The target is a DUF47 domain-containing protein from Alphaproteobacteria. Its site is a mostly helical surface where charged side chains border a hydrophobic patch.

Target sequence: MALPKNVFMFGKSKALEHKIDEFLDRLSESALLFDLAIKSYLSDGYSEDFAAKRKDVNDNESAADVLRREIESQLYSQTLIPESRGDVLGLIETLDDVLNLCESSLWAFDIEKPKIPDEHHALFKELTEMVVQSVEALARSSRAFFRDFDRVTYHNHKVMFYETEADKVSTKLKRQIFASKLDLAHKMHLRYFVESIDNIADWSEDVADRLAIYALKRSV

Starting minibinder, 65 residues: MRRRSDDDIDEIAKKALKLYKAKGGKNPDSLIKILKIIFRLSGSHDSDFLFRLYKRFKRKYLRRR

This is the structural model for those sequences.
């Protein structure tokens, strides 16, 4: 029944606490680097700066994957009830998917090198900003899950808000693209990238919804 | 071969909507209330099932825009 009272979920396990915090730092860093990579691509197209930022997102995902495996190993050594262990494992795995989506989206930019007309740049930037804010809110909700359940709901409302804004911008951008004079193949190519970016916010909302369920199960 | 949980999800989501409305719920700002109703009606601690049920409820019955 009682919610955590600002105490780390696993008590005095400083090693596990540090790994989870570091993993969540990696999630936030991937979101920041993703935003910077998209802005670089919109400014200069495919460039050395874009390629470097894409590589940084990839390296960050690789480092986060190592942390995930270490966290999972430590969770199996804990004296948790099996249900709670599975929920924490599920949270870490689905957070890792957010990092993977950031990386996969940038790889698609690297490989396909879409030509994005100037008239669409403002909405691509706005979409990316909303998506990044949803991931940042998710990281904060995830930290709260381990320390203060009351703040999970607060941060989750922000995830949902930014996902809703991302969906609105995504729809507006797709309408702008399909109203343009581009040929159909080019319109469809740009739509793919709009949806690729927007999907990161959709996934972040899904993880936030799972997190709310995990929090509810702990409070009953 | 049909999974029993898919039929259960649709039925429970409909019951959850009726109970949510009976408690005066008309908007998506009562996330925890919706989850508590779904948890009670389902009788399940399976997080994946609860997630699918909650997402079905949100998609079909809540206004997000």
């Amino acid at each position: 029944m009682a919610l955590p009272k600002n105490v780390f979920m696993f008590g005095k396990s400083k090693a596990l606490e540090h790994k989870i915090d570091e993993f969540l730092d990696r999630l936030s860093e991937s979101a920041l680097l993703f935003d910077l990579a998209i802005k670089s691509y919109l400014s200069d197209g495919y460039s050395e700066d874009f390629a470097a930022k894409r590589k940084d997102v990839n390296d960050n995902e690789s480092a986060a994957d190592v942390l995930r495996r270490e966290i999972e190993s430590q969770l199996y050594s804990q004296t948790l009830i099996p249900e709670s262990r599975g929920d924490v494992l599920g949270l870490i795995e689905t957070l890792d998917d957010v990092l993977n989506l950031c990386e996969s989206s940038l790889w698609a930019f690297d490989i396909e090198k879409p030509k994005i007309p100037d008239e669409h740049h403002a909405l691509f930037k706005e979409l990316t900003e909303m998506v990044v804010q949803s991931v940042e809110a998710l990281a904060r909700s995830s930290r709260a899950f381990f320390r203060d359940f009351d703040r999970v709901t607060y941060h989750n409302h922000k995830v949902m808000f930014y996902e809703t804004e991302a969906d609105k911008v995504s729809t507006k951008l797709k309408r702008q693209i399909f109203a343009s004079k581009l040929d159909l193949a080019h319109k469809m190519h740009l739509r793919y990238f709009v949806e690729s970016i927007d999907n990161i916010a959709d996934w972040s909302e899904d993880v936030a919804d799972r997190l709310a369920i995990y929090a509810l199960k702990r409070s009953v | 071969m049909r999974r029993r949980s898919d039929d259960d999800i649709d039925e429970i989501a409909k019951k959850a909507l009726k109970l949510y409305k009976a408690k005066g719920g008309k908007n998506p700002d009562s996330l925890i209330k919706i989850l508590k109703i779904i948890f009670r009606l389902s009788g399940s601690h399976d997080s994946d099932f609860l997630f699918r049920l909650y997402k079905r409820f949100k998609r079909k019955y809540l206004r997000r825009r």

Every structure here is predicted, and every binding outcome is inferred from those structures rather than measured. Each round makes swaps in the template, the best binder so far, beginning with the starting design.

In round 1, the swaps are L35→F, F51→W and Y54→N. Binder L35 rests on target A212, F51 on D206, D209, R210 and I213, and Y54 on D209. Would binding suffer?

Result: Yes, predicted binding suffers, and the template stays. The variant cannot be placed reliably. Larger rings may crowd the interface, or asparagine may cover too little of it.

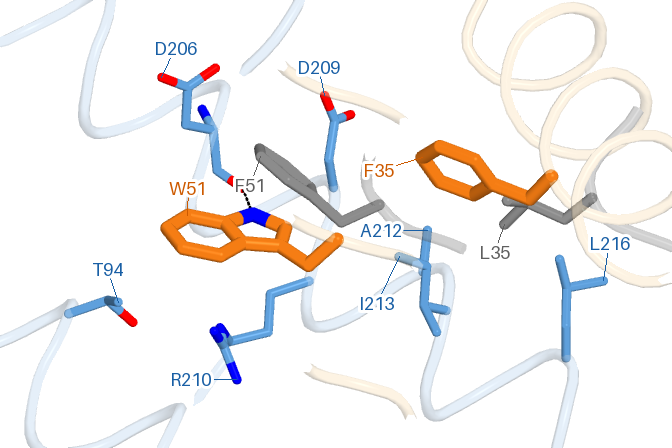
F51→W and L35→F near target D209, R210, A212 and I213, with old side chains gray, new ones orange and target residues blue. Here and below, any dashes link polar atoms that lie close in one sampled model; some don't hold up in repeat predictions, and the text doesn't count them.

Round 2 makes K55→H in binder helix 3, where lysine forms salt bridges with target D206 and D209. Which binds more strongly, variant or template?

Result: The template is predicted to be stronger and is kept. Histidine only hydrogen-bonds to D206. Shorter and mostly neutral, it probably suits this acidic patch less well.

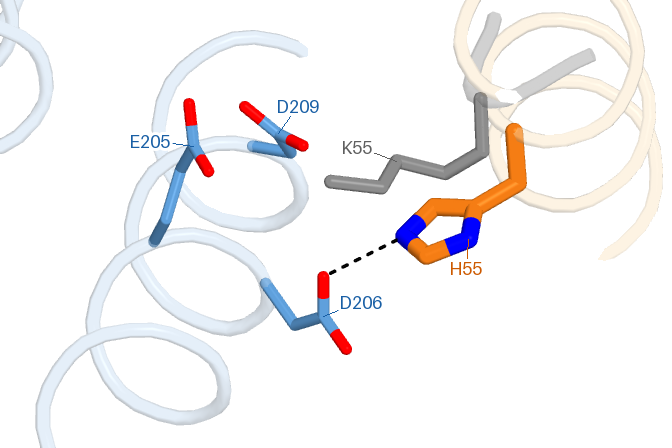
K55→H beside target E205, D206 and D209.

Round 3 tries S47→Y. This helix 3 serine hydrogen-bonds to target D87 and K217 and lies against Y214. Is binding tighter or looser?

Result: Far looser in the prediction, so the swap is dropped. No dependable pose emerges, suggesting that tyrosine is too bulky for this polar niche.

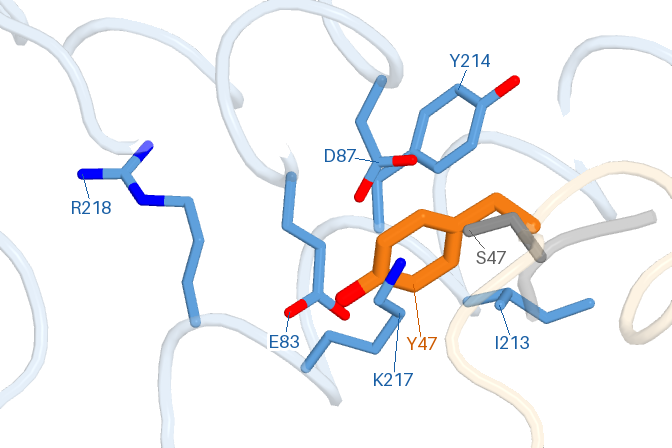
S47→Y, laid onto the template's pose, among target D87, Y214 and K217.

Round 4 combines L35→Y, H45→Y and S47→I. Binder L35 touches target A212, the loop backbone at H45 hydrogen-bonds to K217, and S47 meets D87, Y214 and K217. Do these swaps strengthen binding?

Result: No, computed binding gets much weaker, and the template stands. The pose is uncertain. Isoleucine cannot supply serine's side-chain hydrogen bonds, though either tyrosine could share the blame.

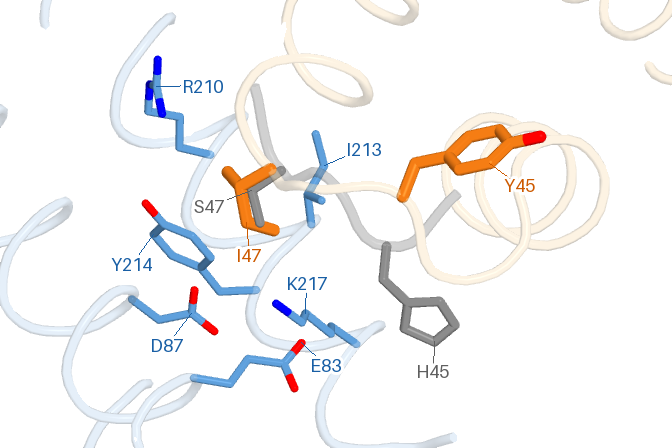
S47→I and H45→Y near target E83, D87, Y214 and K217.

Round 5 brings K36→M, F39→E and R64→K. In binder helix 2, K36 leans on target L216 and F39 covers L216 and V220, while R64 in the tail grazes T164. Would binding suffer?

Result: Yes, it is expected to suffer, and the swaps are discarded. There is no trustworthy pose, but a charged glutamate is plausibly a poor partner for leucine and valine.

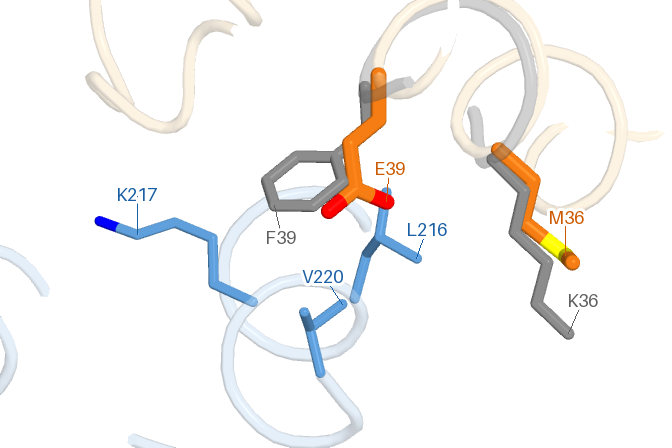
F39→E and K36→M beside target L216, K217 and V220.

Round 6 makes D48→V, Y54→Q and R64→Y. Binder D48 forms a salt bridge with target R210, Y54 lies against D209, and R64 brushes T164. Is the variant or the template stronger?

Result: The template, by a wide predicted margin, so it stays. The variant's placement is unresolved. Losing the charge pair, the ring at position 54 or both could account for this.

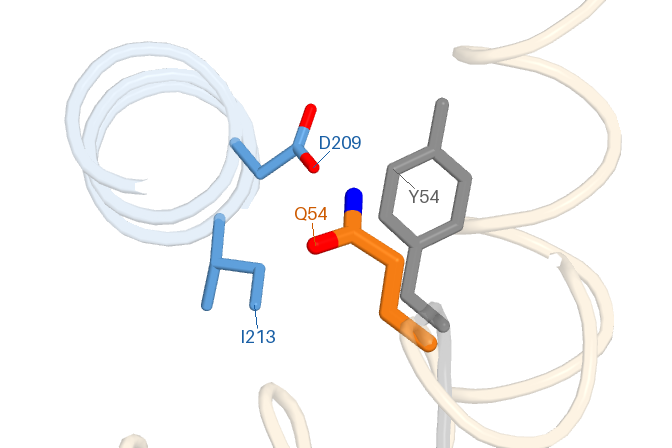
Y54→Q near target D209 and I213.

Round 7 tries I34→M in helix 2, with R64→S and R65→Q in the tail. Only R64 reaches the target, skimming T164. Does the variant hold more tightly or more loosely?

Result: Neither; modelled binding is about the same, and the template remains. None of the new residues makes lasting contact, and binder F51 loses touch with target I213. These tail arginines seem dispensable.

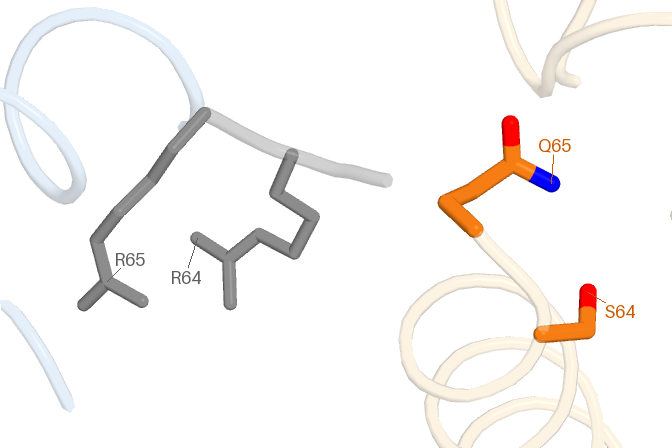
R64→S and R65→Q, with the old binder laid onto the new pose and no target residue close enough to draw.

Round 8 makes R65→H alone, at a terminal residue with no stable target partner. Does it strengthen binding?

Result: No, predicted binding stays about level, and the swap is not kept. Histidine finds no partner either, which probably explains the indifference.

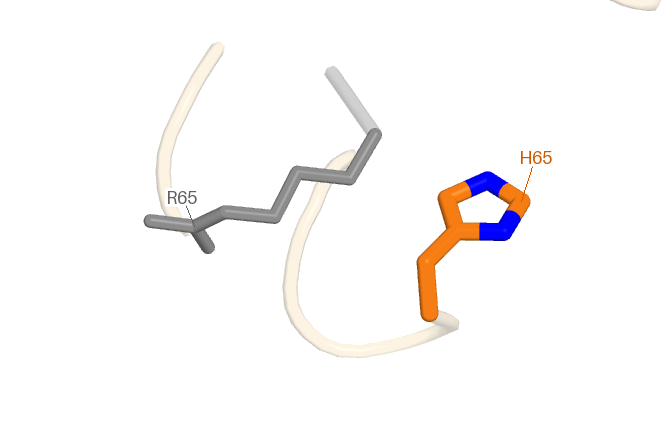
R65→H, with the old binder laid onto the new pose and no target residue within drawing range.

Round 9 combines P28→N, I32→V and H45→R. Binder P28, in a loop, and I32, in helix 2, lack regular target contacts, while the H45 backbone bonds to target K217. Would binding suffer?

Result: No, predicted binding improves, and this becomes the template. R45 keeps the backbone bond, adds a hydrogen bond to K217's own backbone and forms a salt bridge with target E83. V32 settles against target T153. Arginine's reach and charge offer a likely reason, although no swap is tested alone.

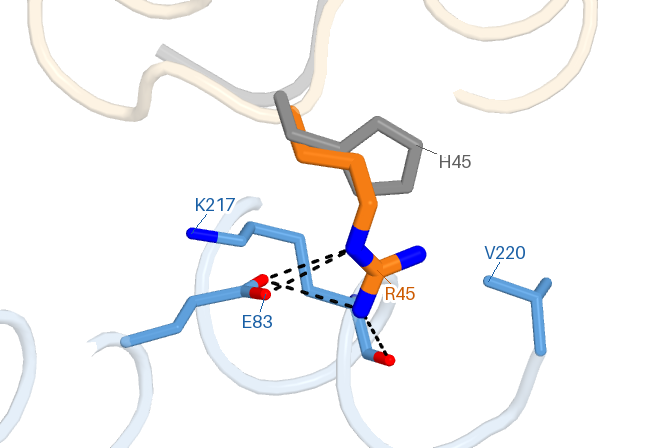
H45→R with target E83, K217 and V220.

Round 10 makes A13→V and L17→I in helix 1 and R40→E in helix 2. None of the old residues consistently touches the target. Which binds more strongly, variant or template?

Result: The variant is predicted to be stronger and takes over as template. The new residues also stay off the interface. Elsewhere, binder L35 gains contact with target I213 and R65 pairs with D167, while K55 loses its bridge to D209. The helices may have shifted subtly, but the contacts do not identify a cause.

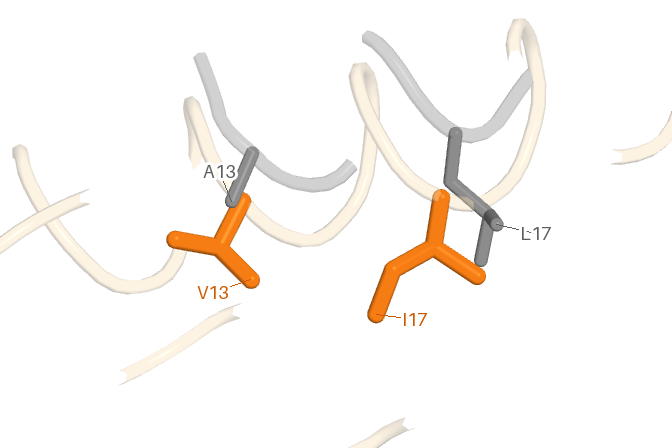
A13→V and L17→I, with no target residue near enough to show.

Round 11 tries L31→S in helix 2. This leucine, against target M160 in the starting design, now rests on A212. Is binding tighter or looser?

Result: Tighter, as computed, and the swap is carried forward. Serine has no persistent target contact, and the bridge from binder R65 to target D167 disappears. These losses do not explain the gain; perhaps a smaller residue lets the helix seat better.

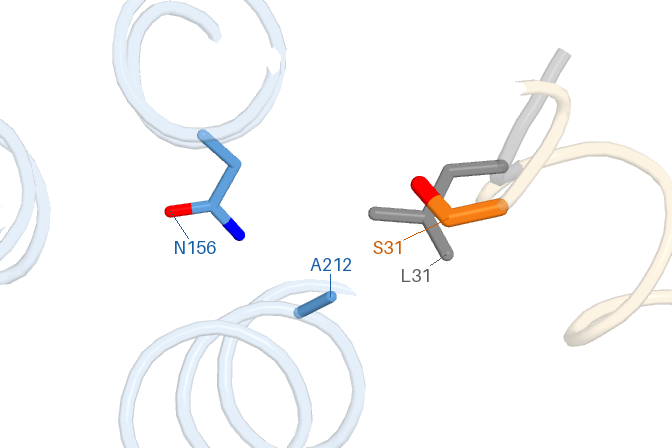
L31→S near target N156 and A212.

Round 12 makes I38→A, at a helix 2 residue that does not steadily engage the target. Does it strengthen binding?

Result: No, predicted binding gets far weaker, so isoleucine stays. Alanine does not engage the target either, but its neighbors rearrange. Binder L35 leaves target A212 and I213, F39 trades V220 for I213, and K36 and E40 meet V220. I38 probably braces the helix from within the binder.

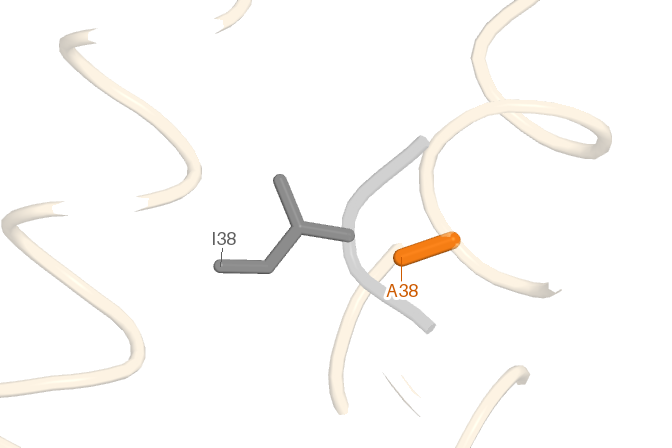
I38→A, with no target residue close enough to appear.

Round 13 brings L35→G, F39→R and D48→A. Binder L35 sits on target A212 and I213, F39 covers L216 and V220, and D48 pairs with R210. Would binding suffer?

Result: Yes, severely in the prediction, and the template is retained. No reliable pose is found. The swaps remove hydrophobic side chains and a charge partner together, and glycine may loosen the helix, so their effects cannot be separated.

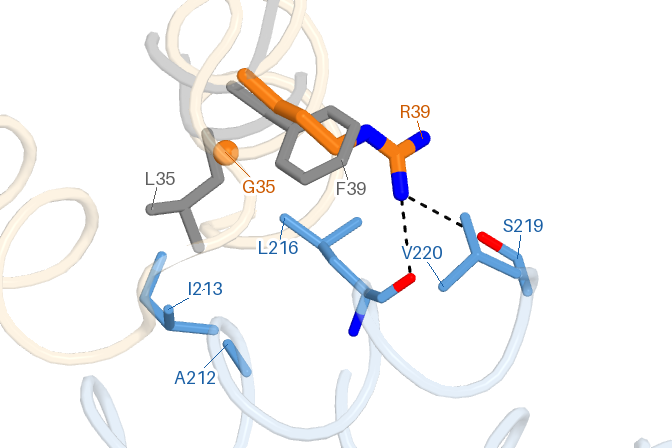
F39→R and L35→G beside target A212, I213, L216 and V220.

Round 14 combines K23→S, S31→L and L62→K, in helices 1, 2 and 3 respectively. None of the old residues keeps hold of the target. Is the variant or the template stronger?

Result: The template has the stronger modelled binding and stays. L31 presses on target M160 and A212, while binder R63 loses its salt bridges to E163 and E205. This fits round 11's preference for serine, though the other swaps may contribute.

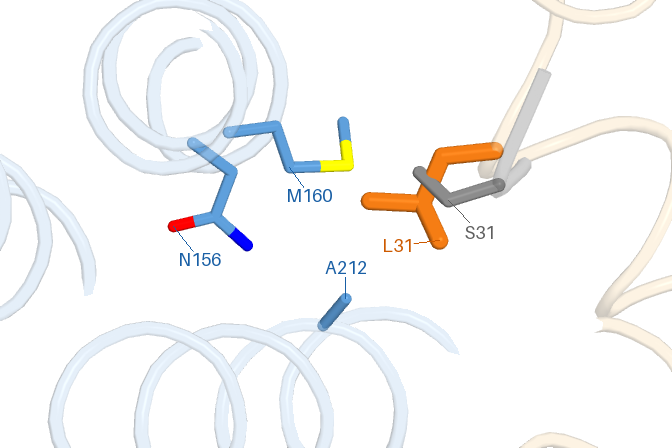
S31→L near target N156, M160 and A212.

Round 15 tries R2→K, K33→I and R63→A. Of these, only R63 in helix 3 engages the target, pairing with E163 and E205. Does the variant bind more tightly or more loosely?

Result: Neither; it is predicted to bind about as well, and the template is unchanged. None of the new residues holds a target contact, but binder K55 regains its bridge to D209. That may compensate, or R63's bridges may simply add little.

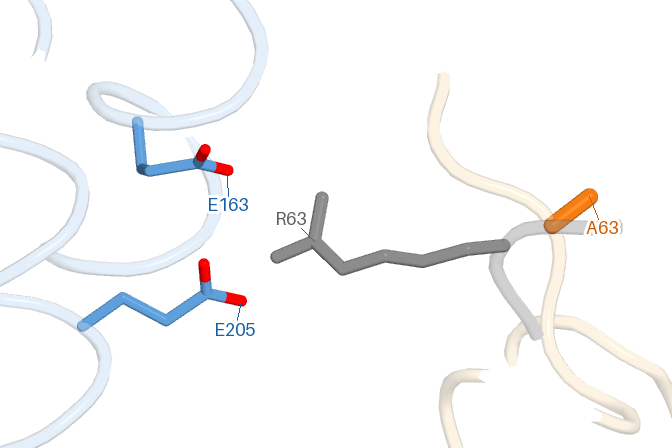
R63→A beside target E163 and E205.

The best design overall is the template from round 11, with far stronger predicted binding than the start and a confidently modelled interface. It carries A13→V, L17→I, P28→N, L31→S, I32→V, R40→E and H45→R.

Final sequence: MRRRSDDDIDEIVKKAIKLYKAKGGKNNDSSVKILKIIFELSGSRDSDFLFRLYKRFKRKYLRRR

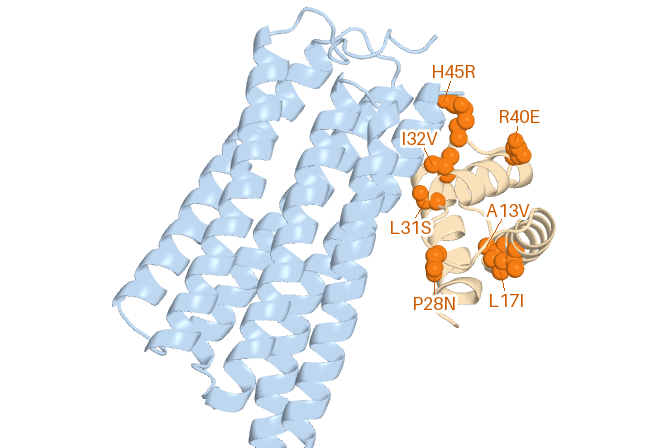
The whole final complex, with the target pale blue, the binder pale orange and side chains that differ from the start as orange spheres.

What does this target want from a binder? The predictions favor a hydrophobic face on helix 2, with L35 on target A212 and I213 and F39 on L216 and V220, apparently supported by I38. Position 31 does better as serine than as leucine, even though leucine touches the target.

On helix 3, they favor a small hydrogen-bonding residue at 47 for target D87 and K217, and lysine over histidine at 55 for D206. The best design also keeps an acid at 48 for target R210, packing residues at 50, 51 and 54 around D209 and I213, and K58 for E205 and D209. It adds a loop arginine at 45 that reaches E83. Support for these is less direct, since positions 50 and 58 are never varied and the others change only in groups.

The predictions argue against bulk at 47 and against trimming I38 to alanine, and more tentatively against charge at 39, rings or glycine at 35, and removing the acid at 48. The last few residues tolerate several swaps, so a salt bridge there is not in itself a sign of stronger predicted binding.